Designing a nanobody against YbeY

Our target is the endoribonuclease YbeY from Fastidiosibacteraceae, a member of a bacterial enzyme family involved in ribosomal RNA maturation.

Target sequence: MLEIDINNPNALYLPAEDKLNTWAEHTLKFLNKAQAIISIEVVNADEMQHYNNNYRAKDKPTNILSFPFEAPPGLPKDNETEHFLGDLIICPEVLQKEAKEQHKLLDAHWCHILIHGILHLVGYDHIDEEDALEMESIEIALLAELGIDNPYVEK

Starting nanobody: QVQLVESGGGLVQAGGSLRLSCAASGRALFRHTEGWFRQAPGKEREFVAAIIVLLDKTYYADSVKGRFTISRDNAKNTVYLQMNSLKPEDTAVYYCAAFRRAPYGDSEDPTPDYWGQGTQVTVSS

This is the structural model for those sequences.
Amino acid sequence: MLEIDINNPNALYLPAEDKLNTWAEHTLKFLNKAQAIISIEVVNADEMQHYNNNYRAKDKPTNILSFPFEAPPGLPKDNETEHFLGDLIICPEVLQKEAKEQHKLLDAHWCHILIHGILHLVGYDHIDEEDALEMESIEIALLAELGIDNPYVEK
Amino acid sequence: QVQLVESGGGLVQAGGSLRLSCAASGRALFRHTEGWFRQAPGKEREFVAAIIVLLDKTYYADSVKGRFTISRDNAKNTVYLQMNSLKPEDTAVYYCAAFRRAPYGDSEDPTPDYWGQGTQVTVSS
Repeated sequence: MLEIDINNPNALYLPAEDKLNTWAEHTLKFLNKAQAIISIEVVNADEMQHYNNNYRAKDKPTNILSFPFEAPPGLPKDNETEHFLGDLIICPEVLQKEAKEQHKLLDAHWCHILIHGILHLVGYDHIDEEDALEMESIEIALLAELGIDNPYVEK
Repeated sequence: QVQLVESGGGLVQAGGSLRLSCAASGRALFRHTEGWFRQAPGKEREFVAAIIVLLDKTYYADSVKGRFTISRDNAKNTVYLQMNSLKPEDTAVYYCAAFRRAPYGDSEDPTPDYWGQGTQVTVSS
């Protein structure tokens, strides 16, 4: 069972919630996760710039920040702490700009970025070349199953 | 660059109450998991209570459940531990702490866990 808790206080653009749920459930099925809880904060570019600078020392907005959850020592385990993957901070303004620049449908770009963020929450990375190829190949396969073209092909 | 400062400790009779505060200074503790831990002399530090803001849930060690309450005032960037029905076994130094993993993409410098200096709670019989 997937639970996505979305906080969008400024009513910024999002794809329909059922699309977000479908894309996330598709990703979690690949990951063999029968249950997951994900928190999403939707922020404007100024808020994202603040977070990106505070956490990554990059004083500019970015598309997504993925914060994996790690329970404090000795925390009692329950369904929530066992299945909480962490939180995503997403900036729709950056996604829209990227989709325009890359000639992608906005919701297709959203789907890719959401999958990308969830893979990071469970520990995939793309720091070295081998891990990047693995993570990208998973993204490509999941997107293809959803009818979305390979995002890593320059158009 | 976050400093956590505990206050509210002291000496109290068994059955009494105390309220501990943990104020964060510097950058705001946005979406950190926050908790209280305690350490009695000669013992290991143990978990007491936590609030996980992202889940809107609180958690307690069995030994304090029903007697202690953790809460947060976001405007003051302060976490509280209300301790009722205190027992001599609750005597310890109480520490607050804040936890958050660095976001994916940080190289070698994860966001550190933050710990306060501790405040003494002594419960006399």

The site on the target includes a helical patch around Y55 and R56, strands carrying S66, F67 and D87, and a proline-rich loop leading from F69 toward the acidic D78 and E80. Numbering is sequential along each chain, with no antibody scheme. Every structure and every shift in binding here is computed, not measured.

1. We begin with R31G, H32Y and R100S. In the nanobody, CDR1's R31 forms a salt bridge with the target's E41, and H32 grazes Y55. CDR3's R100 contacts Y55 and F67 and pairs with D87. I'd call this trio a heavy loser for predicted binding. No reliable complex emerges, perhaps because the arginines' charge pairs are gone, though we can't separate the changes.

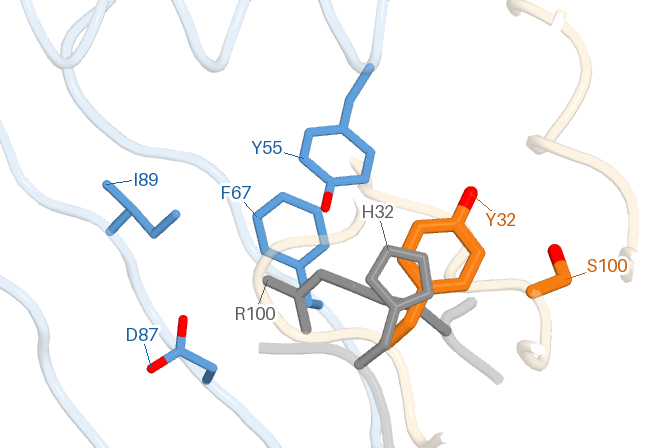
R100S and H32Y near the target's Y55, F67 and D87, with old side chains gray, new ones orange and target residues blue. Throughout, dashed lines are the polar contacts of just the one model drawn; the text counts only contacts that most of the models share.

2. Next is L54H in CDR2, where the leucine rests against the target's F84 and D87. Predicted binding verdict: much worsened. Histidine keeps F84 and hydrogen-bonds to D87, but contacts elsewhere disappear, including the binder's R101 salt bridge to E70. A polar ring may fit here less comfortably than leucine.

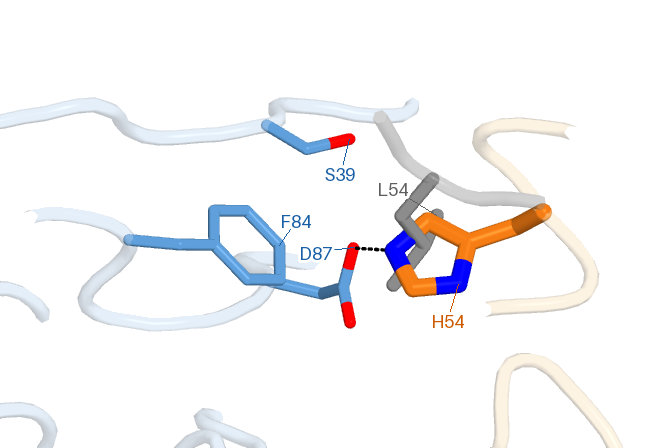
L54H beside the target's S39, F84 and D87.

3. Now Y104A in CDR3. The tyrosine lies against the target's H120, Y124 and D125, while its backbone hydrogen-bonds to that of S66. As far as predicted binding goes, Y104A is beneficial, and it becomes the current lead. Alanine keeps the backbone bond and H120 and picks up P68, although some contacts elsewhere lapse. A smaller side chain probably lets the loop settle better.

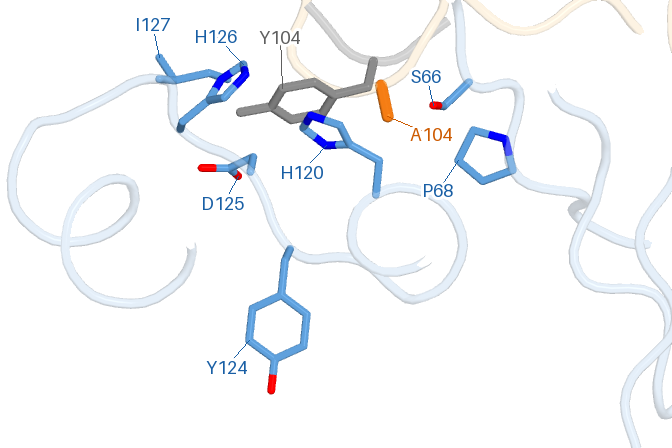
Y104A with the target's S66, P68, H120 and Y124.

4. This round combines L29E, I52V and P103V. The binder's L29 brushes the target's Y55, I52 meets F69, and P103 sits against Y55, R56 and F67. Predicted affinity turns out lower. E29 reaches Y51 and Y55, and V52 keeps F69, but V103 merely skims S66. Losing the proline's contacts is a plausible cause, though this round doesn't isolate it.

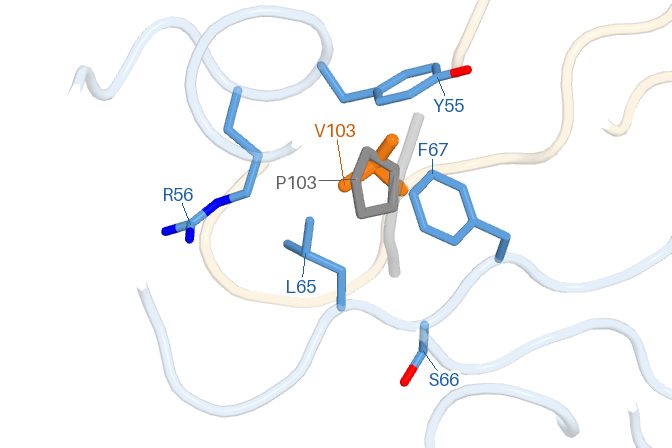
P103V near the target's Y55, R56, S66 and F67.

5. Take L29E alone, replacing that CDR1 leucine at the edge of the target's Y55. I'd call it neutral for predicted binding, and the current lead stays. Glutamate only grazes H50, which suggests a peripheral position.

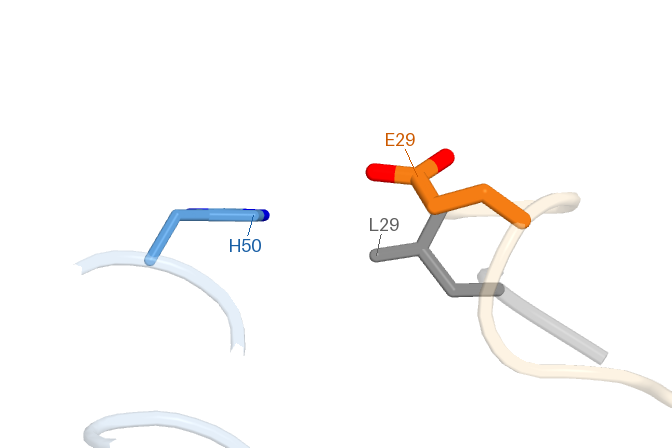
L29E near the target's H50, with the old binder laid onto the new pose.

6. Now H32Y and T33V in CDR1, with I52V in CDR2. In the current lead, H32 contacts the target's F67 and F69 and hydrogen-bonds to D87, T33 touches P72, and I52 touches F69. Predicted binding verdict: improved, so all three carry forward. Y32 lies against F69, V33 keeps P72, and V52 spans F69 and L75. The binder's R101 also gains contact with Y55 and D87. Nonpolar surfaces plausibly suit this hydrophobic loop, but the credit belongs to the group.

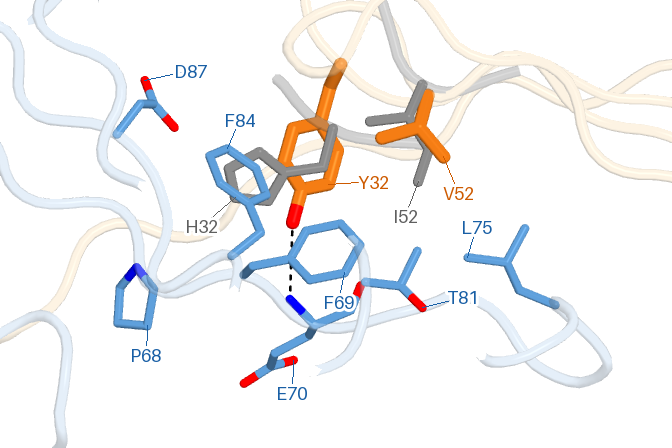
H32Y and I52V with the target's F69, L75 and D87.

7. Next come R31N, A50L and S107F. By now the binder's R31 has no stable partner, nor does S107, and A50 just reaches the target's L75. For predicted binding, the set is strongly detrimental. N31 stays unengaged, F107 brushes I127, and L50 presses against L75, while the binder's framework F47 loses G74 and L75. The larger residue at 50 may be crowding out its neighbor.

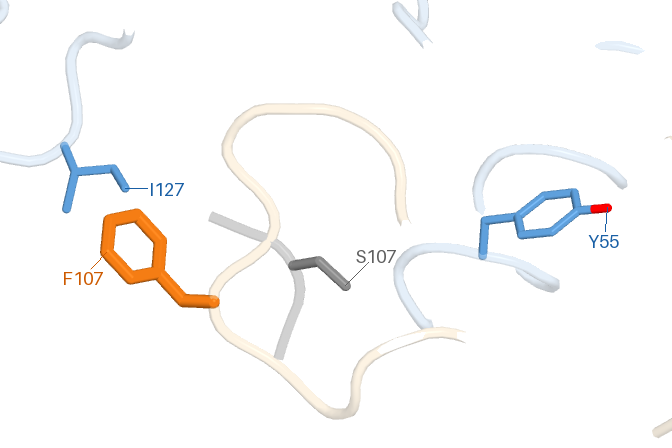
S107F near the target's Y55 and I127.

8. Here is P103V by itself, replacing the CDR3 proline against the target's Y55, R56 and F67. Predicted affinity turns out lower. Valine contacts R56, L65 and F67, but both it and the binder's R101 lose Y55. Proline's rigid ring may hold the loop in a shape that serves both positions.

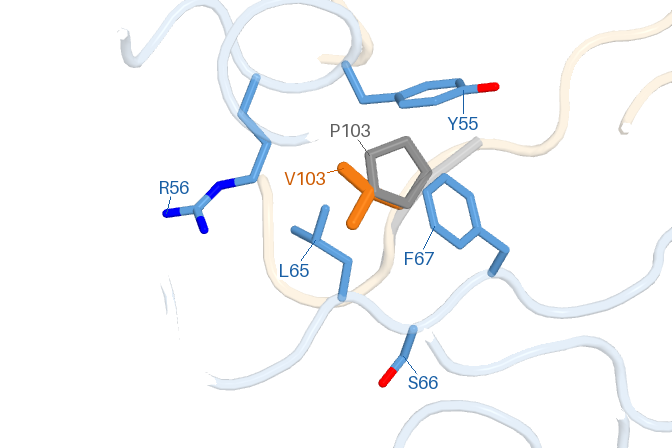
P103V with the target's Y55, R56, L65 and F67.

9. Now L54F, R100T and R101L. The binder's L54 touches the target's F84 and D87. R100 hydrogen-bonds to N54 and leans on Y55, while R101 hydrogen-bonds to Y55, lies along F67 and forms a salt bridge with D87. I'd call this a big loser for predicted binding. F54 and L101 find aromatic neighbors, but T100 hardly reaches Y55. The arginines' polar bonds are probably missed, even though the binder's R31 takes over D87.

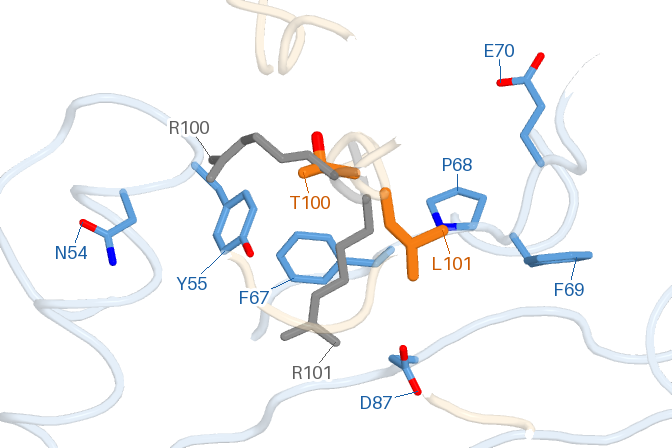
R101L and R100T near the target's N54, Y55, F67 and D87.

10. We stay in CDR3 for F99R, P103F and G105T. F99 rests on the target's P72, P103 meets Y55, R56 and F67, and G105 grazes I127. Predicted binding verdict: sharply worsened. The pose moves, with R99 at E70, F103 at S66, P68 and H120, and T105 at N63 and H116. These new contacts apparently fail to replace the old arrangement, including the binder's R101 hold on Y55.

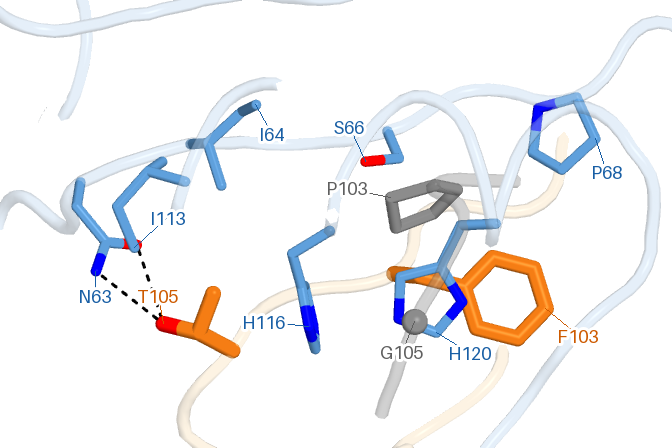
P103F and G105T near the target's N63, S66, P68 and H120, with the old binder laid onto the new pose.

11. P103A puts a small side chain where proline meets the target's Y55, R56 and F67. As far as modelled binding goes, it is detrimental. Alanine keeps R56 and F67 but loses Y55, as does the hydrogen bond from the binder's R101. Valine did much the same, which points to proline's shape rather than size alone.

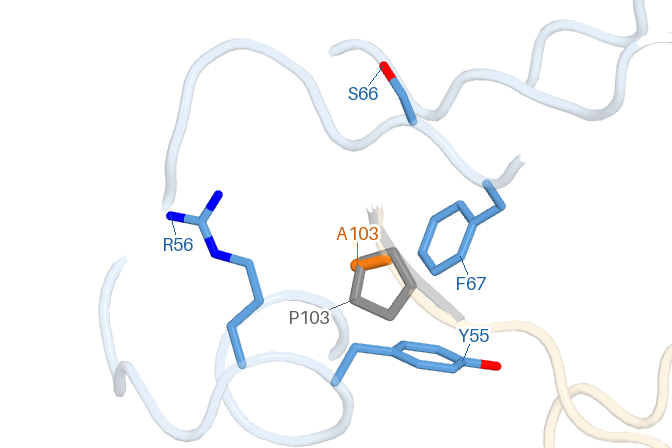
P103A beside the target's Y55, R56 and F67.

12. R101Q replaces the CDR3 arginine that engages the target's Y55, F67 and D87. Expected affinity turns out lower. Glutamine makes only glancing contacts in the same area. Shorter and uncharged, it cannot form the D87 salt bridge, a likely reason for the drop.

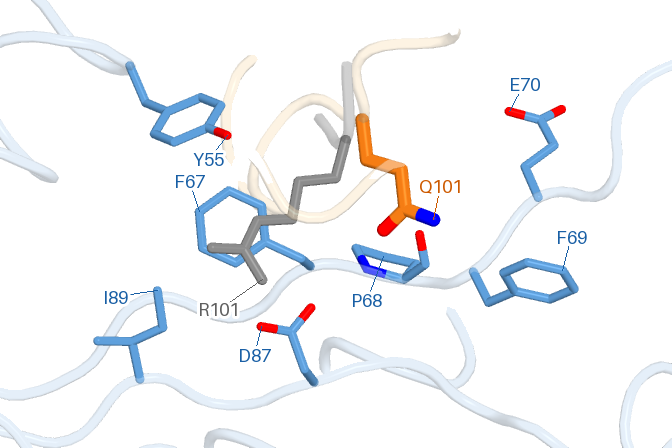
R101Q among the target's Y55, F67, F69 and D87.

13. Next are L55I, K57Q and D109Y. In CDR2, L55 contacts the target's E80, T81 and F84, and K57 forms salt bridges with D78 and E80. CDR3's D109 has no lasting partner. I'd call these a major loser for predicted binding. The model finds no dependable pose. Removing the positive charge facing an acidic patch is one possible cause among the three.

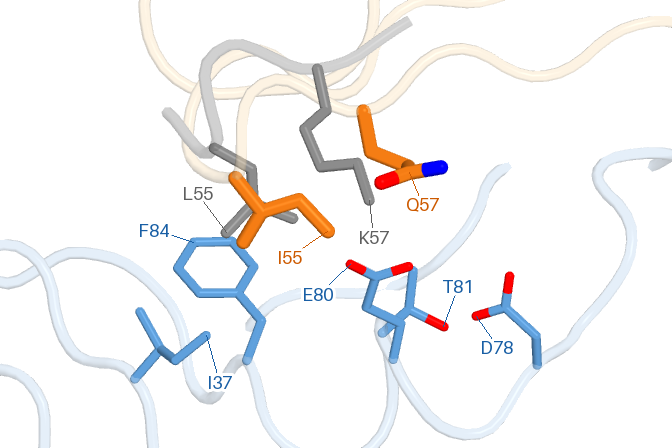
L55I and K57Q near the target's D78, E80, T81 and F84.

14. Now Y32R, Y59S and G105F. The binder's Y32 meets the target's F69, and G105 skims I127. Y59 covers L75, P76, D78 and T81, hydrogen-bonding to D78. Predicted binding verdict: greatly worsened. Again the placement is too uncertain to read. Losing the tyrosines' broad surfaces could explain it, but so could new bulk at 105.

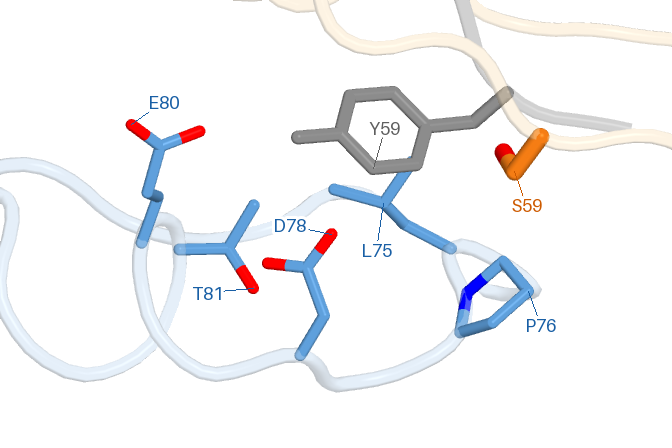
Y59S near the target's L75, P76, D78 and T81.

15. F99H swaps the CDR3 ring that rests on the target's P72. For computed binding, this is strongly detrimental. Histidine still touches P72, so the contacts don't explain the size of the loss.

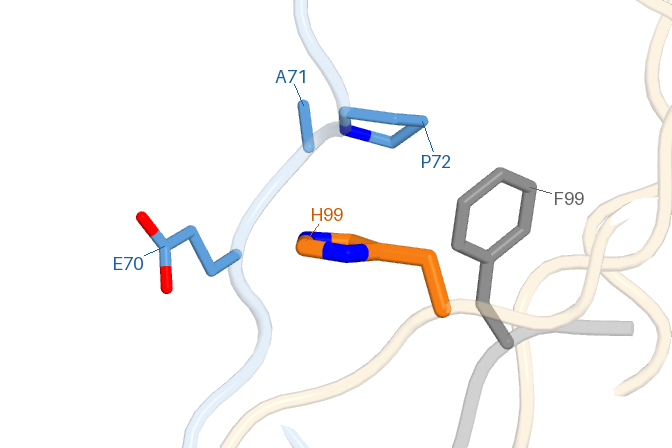
F99H beside the target's E70, A71 and P72.

16. G105Q adds a side chain where the CDR3 glycine brushes the target's I127. Predicted affinity turns out essentially unchanged, so we keep glycine. Glutamine contacts R56, L65 and H120 and hydrogen-bonds to the backbone of I64 and S66. Perhaps the cost of confining a flexible polar group cancels the gain.

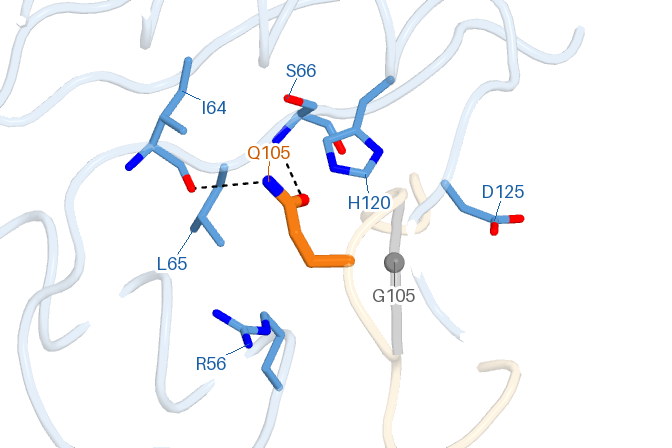
G105Q with the target's R56, I64, L65, S66 and H120.

17. F99W puts a larger ring in place of the phenylalanine on the target's P72. I'd call it a heavy loser for predicted binding. Tryptophan also keeps P72, leaving the contacts uninformative. With both smaller and larger rings failing, I infer that phenylalanine's particular fit matters, possibly within the nanobody itself.

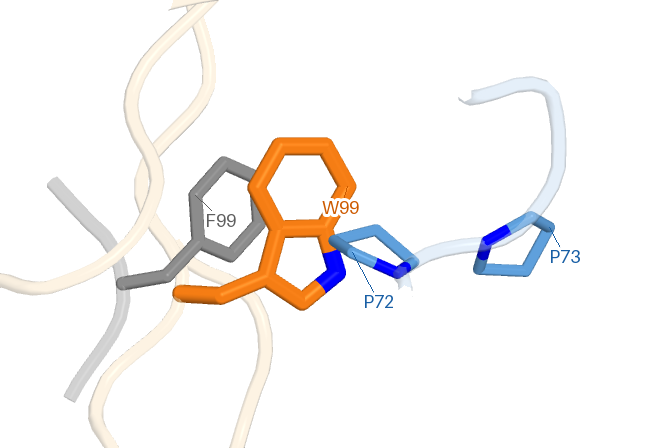
F99W beside the target's P72 and P73.

18. Take L55A, Y59S and A104V. The binder's L55 meets the target's E80, T81 and F84, and Y59 spans L75, P76, D78 and T81. A104 bonds to the S66 backbone and touches P68 and H120. Predicted binding verdict: much worsened. V104 keeps the backbone bond, but A55 retains only F84, S59 just skims the loop, and the pose shifts, separating the binder's K57 from D78. Shrinking the CDR2 side chains probably removes needed support.

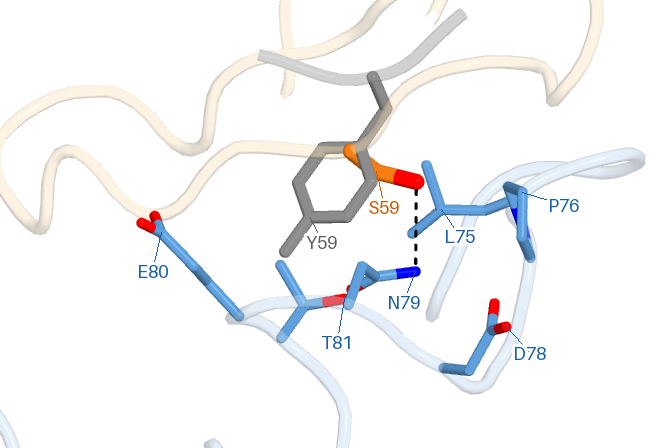
Y59S near the target's L75, P76, D78 and N79.

The best design overall is the lead from round 6, carrying H32Y, T33V, I52V and Y104A. It is predicted to bind better than the start, and its interface is modelled with confidence.

Final sequence: QVQLVESGGGLVQAGGSLRLSCAASGRALFRYVEGWFRQAPGKEREFVAAIVVLLDKTYYADSVKGRFTISRDNAKNTVYLQMNSLKPEDTAVYYCAAFRRAPAGDSEDPTPDYWGQGTQVTVSS

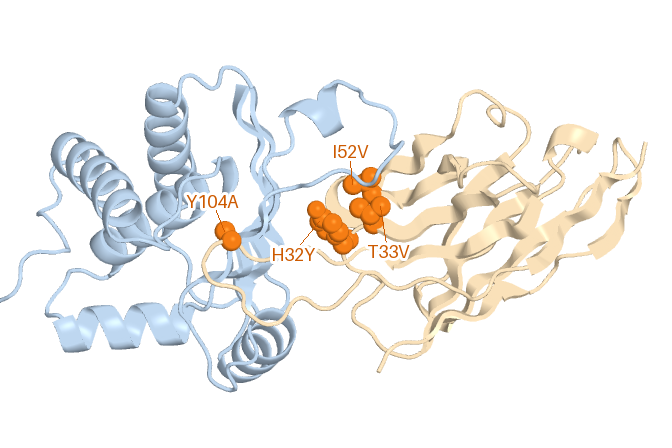
The whole final complex, with the target pale blue, the binder pale orange and side chains that differ from the start as orange spheres.

So what does this target want? Along its F69 to P76 loop, the predictions favor nonpolar and aromatic partners: the binder's Y32, V33, F47, V52, Y59 and, specifically, phenylalanine at 99. They favor leucine at 54 against the target's F84, and positive charge at 101 facing D87. L55, K57 and R100 also look worth keeping, though they were only changed in groups. Near the target's Y55, R56 and S66, they favor proline at 103, then a small residue at 104 with its backbone bond intact.

The predictions argue against histidine at 54, other rings at 99, neutralizing R101 and replacing P103, and more tentatively against enlarging A50 or shrinking Y59. Glutamate at 29 and glutamine at 105 are tolerated without predicted benefit, so added contacts alone are no reason to keep a change.